The target is a conserved prokaryotic protein from Sulfolobus acidocaldarius, and the sequence used may be one domain of it. Its binding site lay across a pair of strands and the neighboring loops and helices. The binder was an antibody Fv, numbered sequentially along each chain.

Target sequence: MAQLEAKEIEILRLLSTLYKQLHKEATRELGNELLPLDVGILNAISKGVNSPVKLAHTFGVSKSAITYAVDRLERRGYVLRVRSERDRRAITLQITDQGKQLLKRIEELYVTLVRRKLSVLSEEELNTLLSISTKLVERNKLTPVED

Starting design: VH: QVQLVQSGAEVKKPGASVKVSCKASGYTFTDDYMSWVRQAPGQGLEWMGVINYNGATIYAQKLQGRVTMTTDTSTSTAYMELRSLRSDDTAVYYCARWDGDGLDVWGQGTTVTVSS VL: DIQMTQSPSSLSASVGDRVTITCRASEDISDFLSWYQQKPGKAPKLLIYAGSSLATGVPSRFSGSGSGTDFTLTISSLQPEDFATYYCQQADNGYTFGQGTKLEIK

The strands presented the target's hydrophobic Leu80 and Val82 beside polar Thr92 and Gln94, with Asn50, Asp97 and Gln98 nearby. All structures and effects on binding described here were predicted by computer, and none was measured in a laboratory. Each step altered the template, meaning the best design up to that point, and was compared with it.

## Step 1: Heavy-chain Gln57

Heavy-chain threonine 57 was changed to glutamine. In CDR-H2, the threonine had hydrogen-bonded to the target's Asp97 and Gln98 through both side chain and backbone. The variant ranked worse and was dropped. It could not be placed reliably on the target, perhaps because a longer, flexible side chain held those bonds less well.

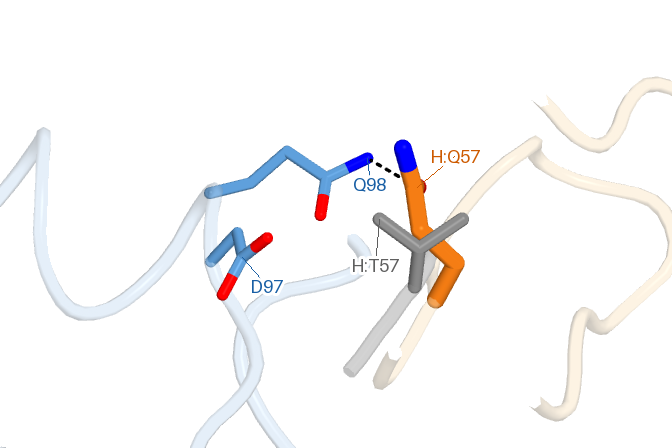
Heavy-chain threonine 57 to glutamine near Asp97 and Gln98, with the old side chain gray, the new one orange and target residues blue. Each close-up shows one of several predicted models, with close polar atoms joined by dashes; the discussion ignores those that don't recur across predictions.

## Step 2: Heavy-chain Lys57

The same heavy-chain threonine 57, bonded to the target's Asp97 and Gln98, became lysine. This underperformed in silico and left the binding position uncertain. Lysine could in principle pair with Asp97, but its length and flexibility may have outweighed that attraction.

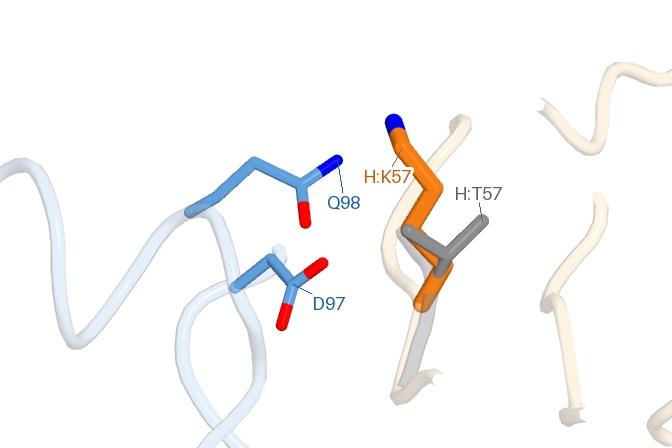
Heavy-chain threonine 57 to lysine, beside the target's Asp97 and Gln98.

## Step 3: Heavy-chain 58, 100 and 101, light-chain 93

This step changed heavy-chain isoleucine 58 to arginine, glycine 100 to valine and aspartate 101 to arginine, plus light-chain asparagine 93 to tyrosine. Ile58 had nestled against the target's Leu80, Gln94, Ile95 and Thr96, while the others only grazed the surface. The result was a predicted loss, with no dependable arrangement of the complex. Putting a charge at a hydrophobic contact was a plausible cause, though no change was isolated.

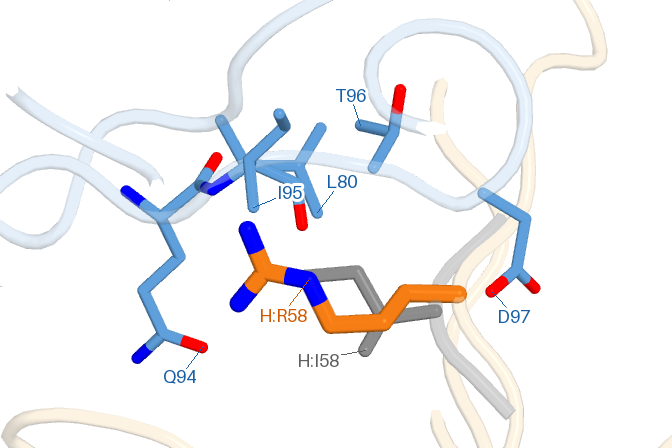
Heavy-chain isoleucine 58 to arginine, overlaid on the template's pose near target Leu80 and Gln94 through Asp97.

## Step 4: Light-chain Ala31

Light-chain aspartate 31, a CDR-L1 residue without a consistent target contact, was changed to alanine. The design ranked worse and its placement became unclear. The contacts did not explain this, although the acid may have offered longer-range attraction to nearby target arginines.

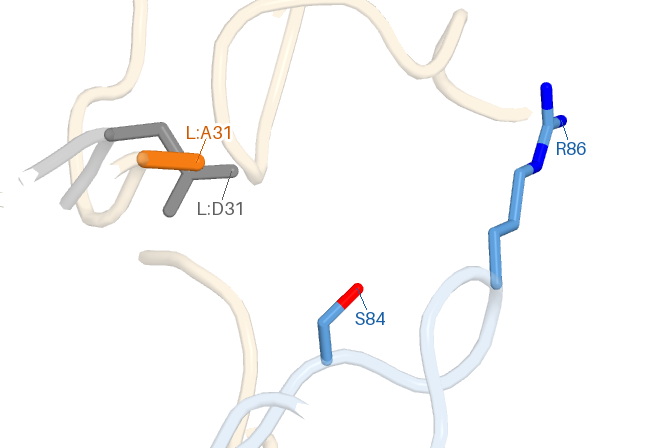
Light-chain aspartate 31 to alanine, with the target's Ser84 and Arg86.

## Step 5: Light-chain Trp95

In CDR-L3, light-chain tyrosine 95 was changed to tryptophan. The tyrosine had rested against the target's Val82 and Gln94. The modelled interface improved greatly, and this variant became the template. Trp95 lay against Val82 alone, so added contacts at this position did not account for the gain. Its larger ring may have covered the hydrophobic valine better or steadied the loop.

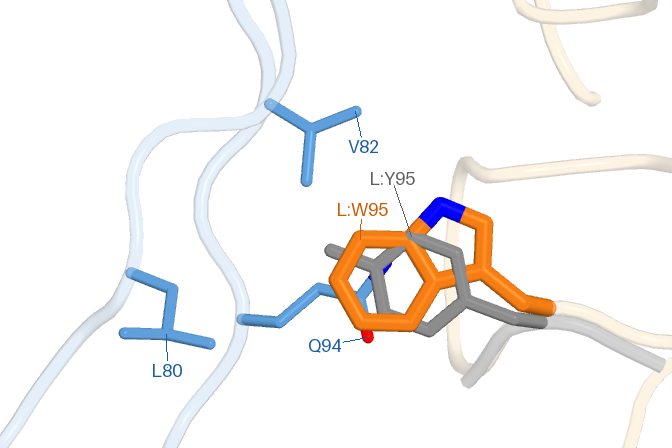
Light-chain tyrosine 95 to tryptophan, near the target's Leu80, Val82 and Gln94.

## Step 6: Heavy-chain Leu58

Heavy-chain isoleucine 58, seated against the target's Leu80, Gln94, Ile95 and Thr96, was changed to leucine. The modelled interface deteriorated, and the change was discarded. Leucine merely brushed the patch, and light-chain Asp92 lost its hydrogen bond to the target's Thr92. Since the two side chains are isomers, shape probably mattered here, with isoleucine's branch near the backbone giving the closer fit.

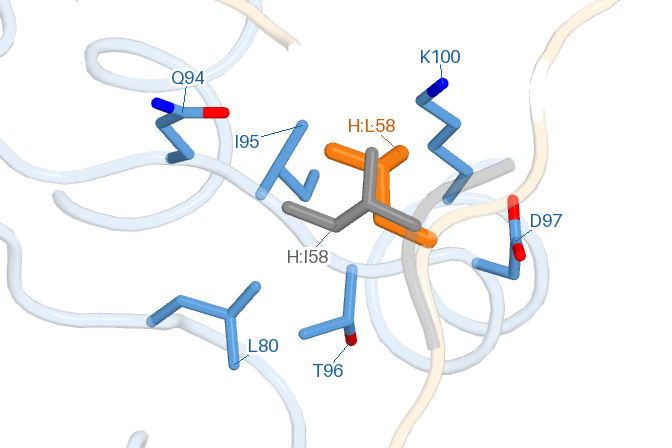
Heavy-chain isoleucine 58 to leucine, among target Leu80, Gln94 through Asp97, and Lys100.

## Step 7: Heavy-chain 33, 52 and 101, light-chain 31

Heavy-chain tyrosine 33 went to glutamate, asparagine 52 to aspartate and aspartate 101 to asparagine, while light-chain aspartate 31 went to leucine. Tyr33 and Asn52 had flanked the target's Leu80, with Tyr33 also hydrogen-bonding to Glu74 and the Arg81 backbone. Asp101 had sat near the target's like-charged Asp87, and in this template Asp31 formed salt bridges with Arg83 and Arg89.

A large predicted loss followed, and no credible complex emerged. Placing acids by the target's Leu80 and Glu74 could have contributed, as could removing the salt bridges.

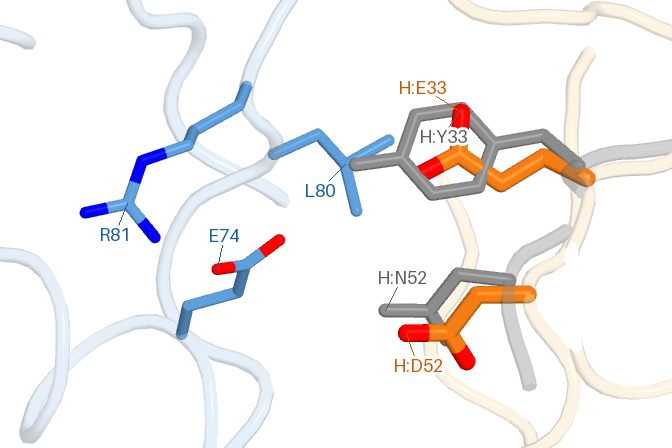
Heavy-chain tyrosine 33 to glutamate and asparagine 52 to aspartate, overlaid on the template's pose near target Glu74, Leu80 and Arg81.

## Step 8: Heavy-chain Asp102

Heavy-chain glycine 102, in CDR-H3 and without a lasting target contact, was changed to aspartate. The variant ranked far worse and had no well-defined position on the target. Direct contacts offered no explanation. With its other residues unchanged, the loop may have needed glycine's small size or flexibility.

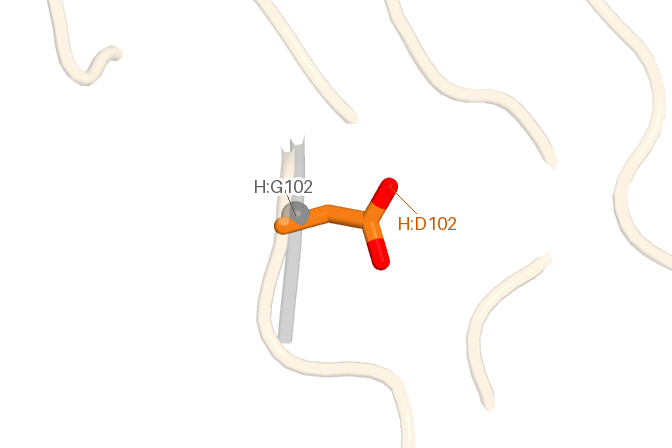
Heavy-chain glycine 102 to aspartate, with no target residue close enough to be drawn.

## Step 9: Heavy-chain 54 and 98, light-chain 31 and 92

Heavy-chain asparagine 54 and tryptophan 98 each became aspartate, light-chain aspartate 31 became alanine, and light-chain aspartate 92 became lysine. Asn54 had hydrogen-bonded to the target backbone at Glu74 and Arg75, and Trp98 had leaned on Val82. Asp31 had paired with the target's Arg83 and Arg89, and Asp92 had bonded to Asn50 and Thr92.

The combination underperformed badly in silico, leaving the complex unresolved. Every change disturbed an existing contact, so none could be singled out.

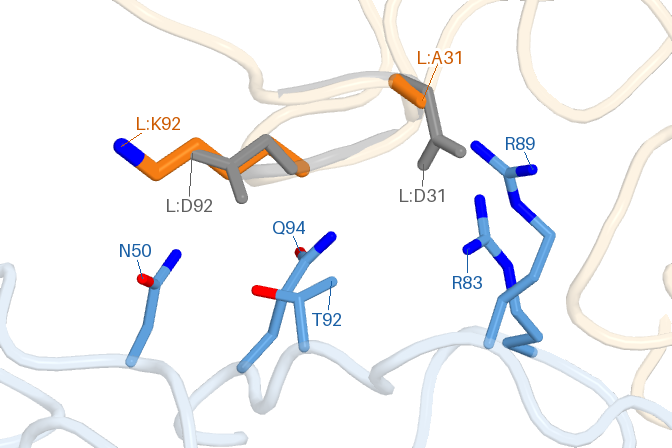
Light-chain aspartate 92 to lysine and aspartate 31 to alanine, overlaid on the template's pose near target Asn50, Arg83, Arg89, Thr92 and Gln94.

## Step 10: Light-chain Glu92

Light-chain aspartate 92, hydrogen-bonded to the target's Asn50 and Thr92, was changed to glutamate. The ranking was essentially unchanged, and the template was retained. Glutamate kept the Asn50 bond, lost the one to Thr92 and bonded to Gln94 through its own backbone, apparently an even trade.

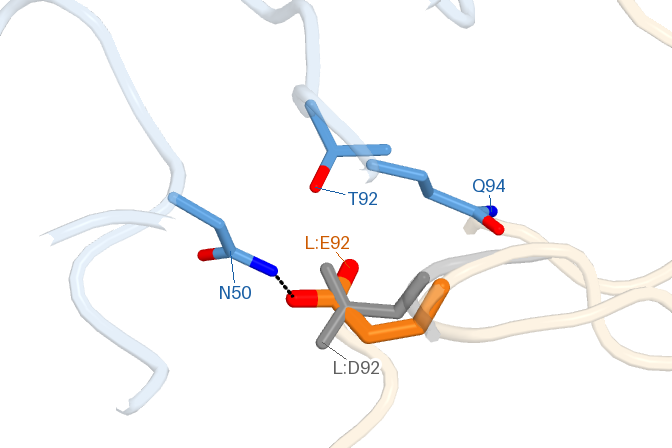
Light-chain aspartate 92 to glutamate, with the target's Asn50, Thr92 and Gln94.

## Step 11: Light-chain Leu94

Light-chain glycine 94, whose backbone hydrogen-bonded to the target's Gln94, was changed to leucine. This brought a large predicted loss, and the binder's placement was no longer trustworthy. CDR-L3 may have lacked room for a side chain there, or needed a backbone bend that glycine adopts easily.

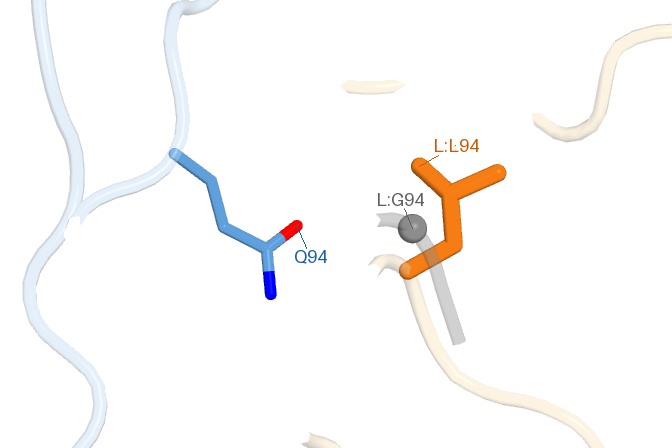
Light-chain glycine 94 to leucine, beside the target's Gln94.

## Step 12: Heavy-chain His57

Heavy-chain threonine 57, still hydrogen-bonded to the target's Asp97 and Gln98, was changed to histidine. The variant outperformed the template in silico and replaced it. Histidine preserved the backbone bonds and a side-chain bond to Gln98 while lying against both residues. Heavy-chain Gly55 gained a backbone bond to Gln98 and Asp99 a salt bridge to Arg86, although heavy-chain Ala56 lost contact with Thr96 and light-chain Asp31 lost its backbone bond to Arg83.

A compact polar ring may have suited this spot better than flexible glutamine or lysine, though those were tested on an earlier template.

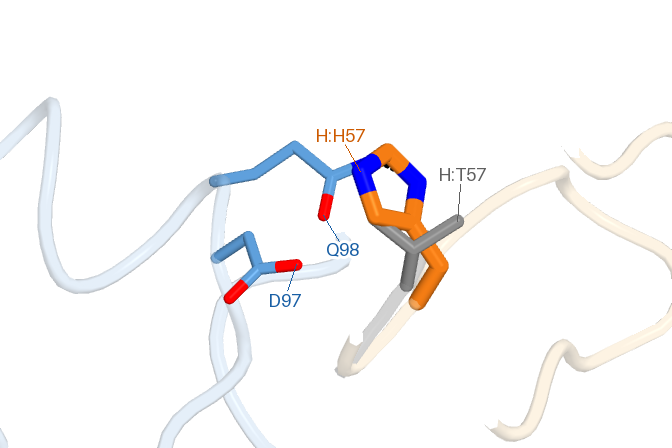
Heavy-chain threonine 57 to histidine, against the target's Asp97 and Gln98.

## Step 13: Heavy-chain 50 and 59, light-chain 92 and 93

The changes were heavy-chain valine 50 to isoleucine and tyrosine 59 to glutamate, with light-chain aspartate 92 to tyrosine and asparagine 93 to phenylalanine. Val50 and Asn93 had skimmed the target's Leu80 and Gln94, respectively. The backbone of Tyr59 had bonded to the target's Asp97, and that of Asp92 to Asn50.

The modelled interface deteriorated, and the set was not kept. Tyr92 contacted the target's Asn50, Thr92 and Gln94, but Glu59 put a negative charge beside Asp97. That repulsion was one possible cause amid wider shifts, including the loss of heavy-chain Asn52's contact with Leu80.

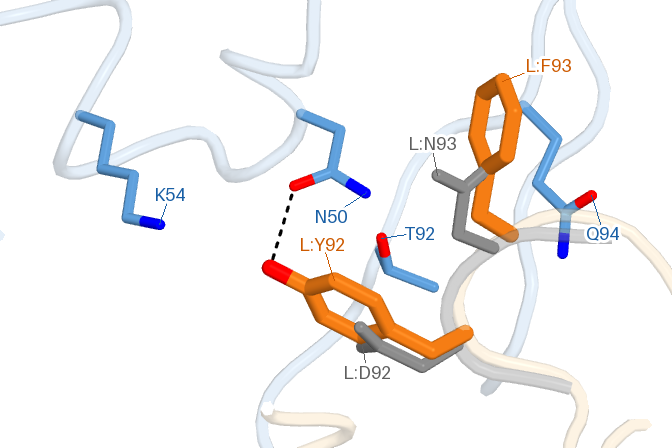
Light-chain aspartate 92 to tyrosine and asparagine 93 to phenylalanine, near target Asn50, Lys54, Thr92 and Gln94.

## Step 14: Heavy-chain Asp102 with His57 in place

Heavy-chain glycine 102, still without a stable target contact, was changed to aspartate on the newer template. The design ranked far worse. Asp102 found no steady partner, and although some contacts formed elsewhere, heavy-chain Asp99 lost its salt bridge to the target's Arg86 and Asn52 slipped off Leu80. This suggested an indirect effect through the shape of CDR-H3.

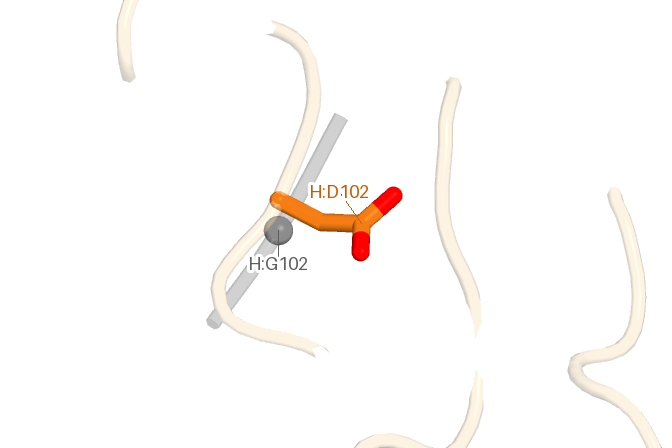
Heavy-chain glycine 102 to aspartate, with no target residue within drawing range.

## Step 15: Heavy-chain 55, 56 and 101, light-chain 31

Heavy-chain glycine 55 became histidine, while heavy-chain alanine 56, heavy-chain aspartate 101 and light-chain aspartate 31 each became glutamate. Gly55 had made a backbone bond to the target's Gln98, and Ala56 had sat against Gly77. Asp101 and Asp31 had formed salt bridges with the target's Arg86 and Arg83, respectively.

The modelled interface deteriorated sharply, with no convincing fit remaining. Enlarging two small residues may have crowded CDR-H2, but the lengthened acids could also have contributed.

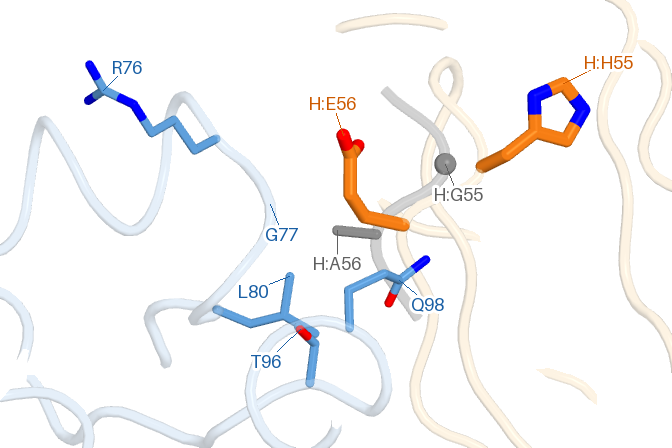
Heavy-chain alanine 56 to glutamate and glycine 55 to histidine, near target Arg76, Gly77, Leu80, Thr96 and Gln98.

## Step 16: Heavy-chain 98 and 102, light-chain 49 and 92

This step changed heavy-chain tryptophan 98 to isoleucine and glycine 102 to aspartate, along with light-chain tyrosine 49 to serine and aspartate 92 to tyrosine. Trp98 had lain on the target's Val82 and bonded to its backbone, while Gly102 had no regular partner. The framework residue Tyr49 had grazed the target's Asp87 and Arg89, and Asp92 had made a backbone bond to Asn50.

The result was a predicted gain, and all four changes entered the template. Tyr92 rested on and hydrogen-bonded to the target's Asn50, with a backbone bond to Gln94. Heavy-chain His57 gained a bond to Asp97, and the Asp101 backbone paired with that of Arg83. Yet Ile98 made no steady contact, Ser49 only brushed the target's Glu85, and Asp102 and Asp99 lay near that like charge, Asp99 having lost its salt bridge.

The smaller residues at heavy-chain 98 and light-chain 49 may have let CDR-H3 accommodate an aspartate that had failed on its own. No individual change could be credited.

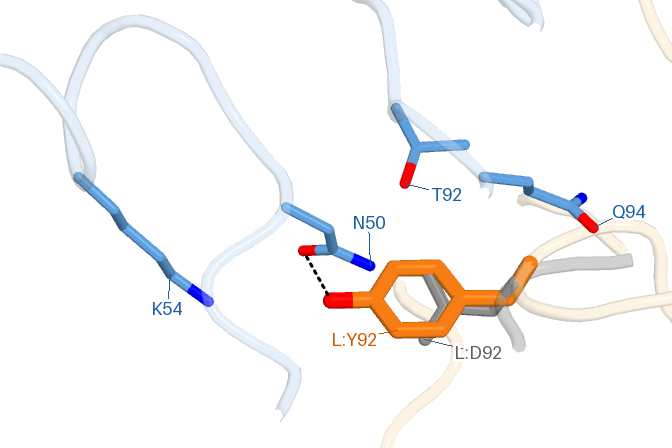
Light-chain aspartate 92 to tyrosine, near the target's Asn50, Lys54, Thr92 and Gln94.

## Step 17: Light-chain Phe92

Light-chain tyrosine 92, which contacted the target's Asn50 and made a backbone bond to Gln94, was changed to phenylalanine. The variant ranked about level, so tyrosine stayed. Phenylalanine lacked the hydrogen bonds but lay against Asn50 and Thr92, suggesting that the hydroxyl was dispensable.

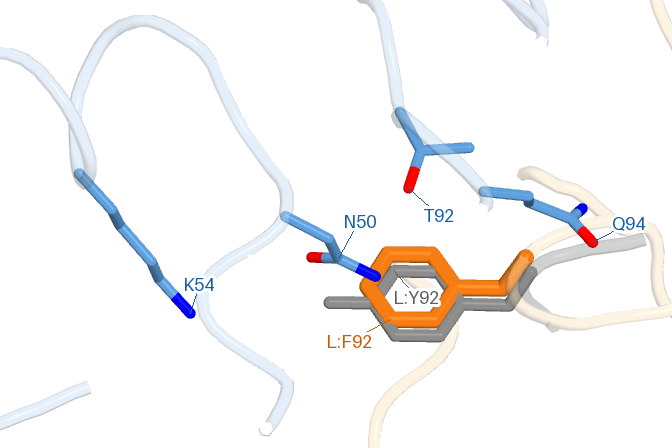
Light-chain tyrosine 92 to phenylalanine, near the target's Asn50, Lys54, Thr92 and Gln94.

## The resulting design and what the target favored

The best design came from step 16. It carried heavy-chain His57, Ile98 and Asp102 with light-chain Ser49, Tyr92 and Trp95. It ranked far better than the start, and its interface was predicted with confidence.

Final design: VH: QVQLVQSGAEVKKPGASVKVSCKASGYTFTDDYMSWVRQAPGQGLEWMGVINYNGAHIYAQKLQGRVTMTTDTSTSTAYMELRSLRSDDTAVYYCARIDGDDLDVWGQGTTVTVSS VL: DIQMTQSPSSLSASVGDRVTITCRASEDISDFLSWYQQKPGKAPKLLISAGSSLATGVPSRFSGSGSGTDFTLTISSLQPEDFATYYCQQAYNGWTFGQGTKLEIK

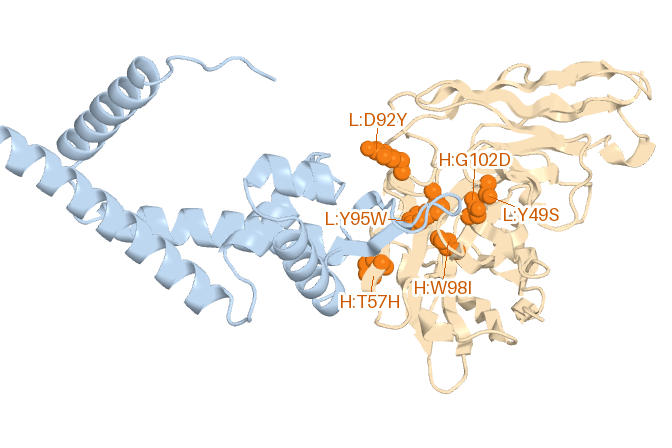
The final complex, with the target pale blue, the binder pale orange and side chains that differ from the start as orange spheres.

The predictions favored close hydrophobic cover of the target's strands: heavy-chain Ile58 and Tyr33 at Leu80, and light-chain Trp95 and Phe32 at Val82. Tryptophan at light-chain 95 gave the largest predicted gain. At the target's Asp97 and Gln98, the preference was for histidine at heavy-chain 57, amid backbone hydrogen bonds from CDR-H2. Light-chain Gly94 was best left to bond with the target's Gln94, and light-chain Asp31 to pair with the nearby arginines, finally Arg86. Light-chain 92 was more permissive, accepting either acid on one template and tyrosine or phenylalanine on another.

The predictions argued against glutamine or lysine at heavy-chain 57, leucine at heavy-chain 58, bulk at light-chain 94, and aspartate at heavy-chain 102 without accompanying changes. Evidence from combined changes only, and therefore weaker, also discouraged enlarging heavy-chain 55 and 56 or placing new charges beside the target's Leu80 and acids beside its Glu74 and Asp97.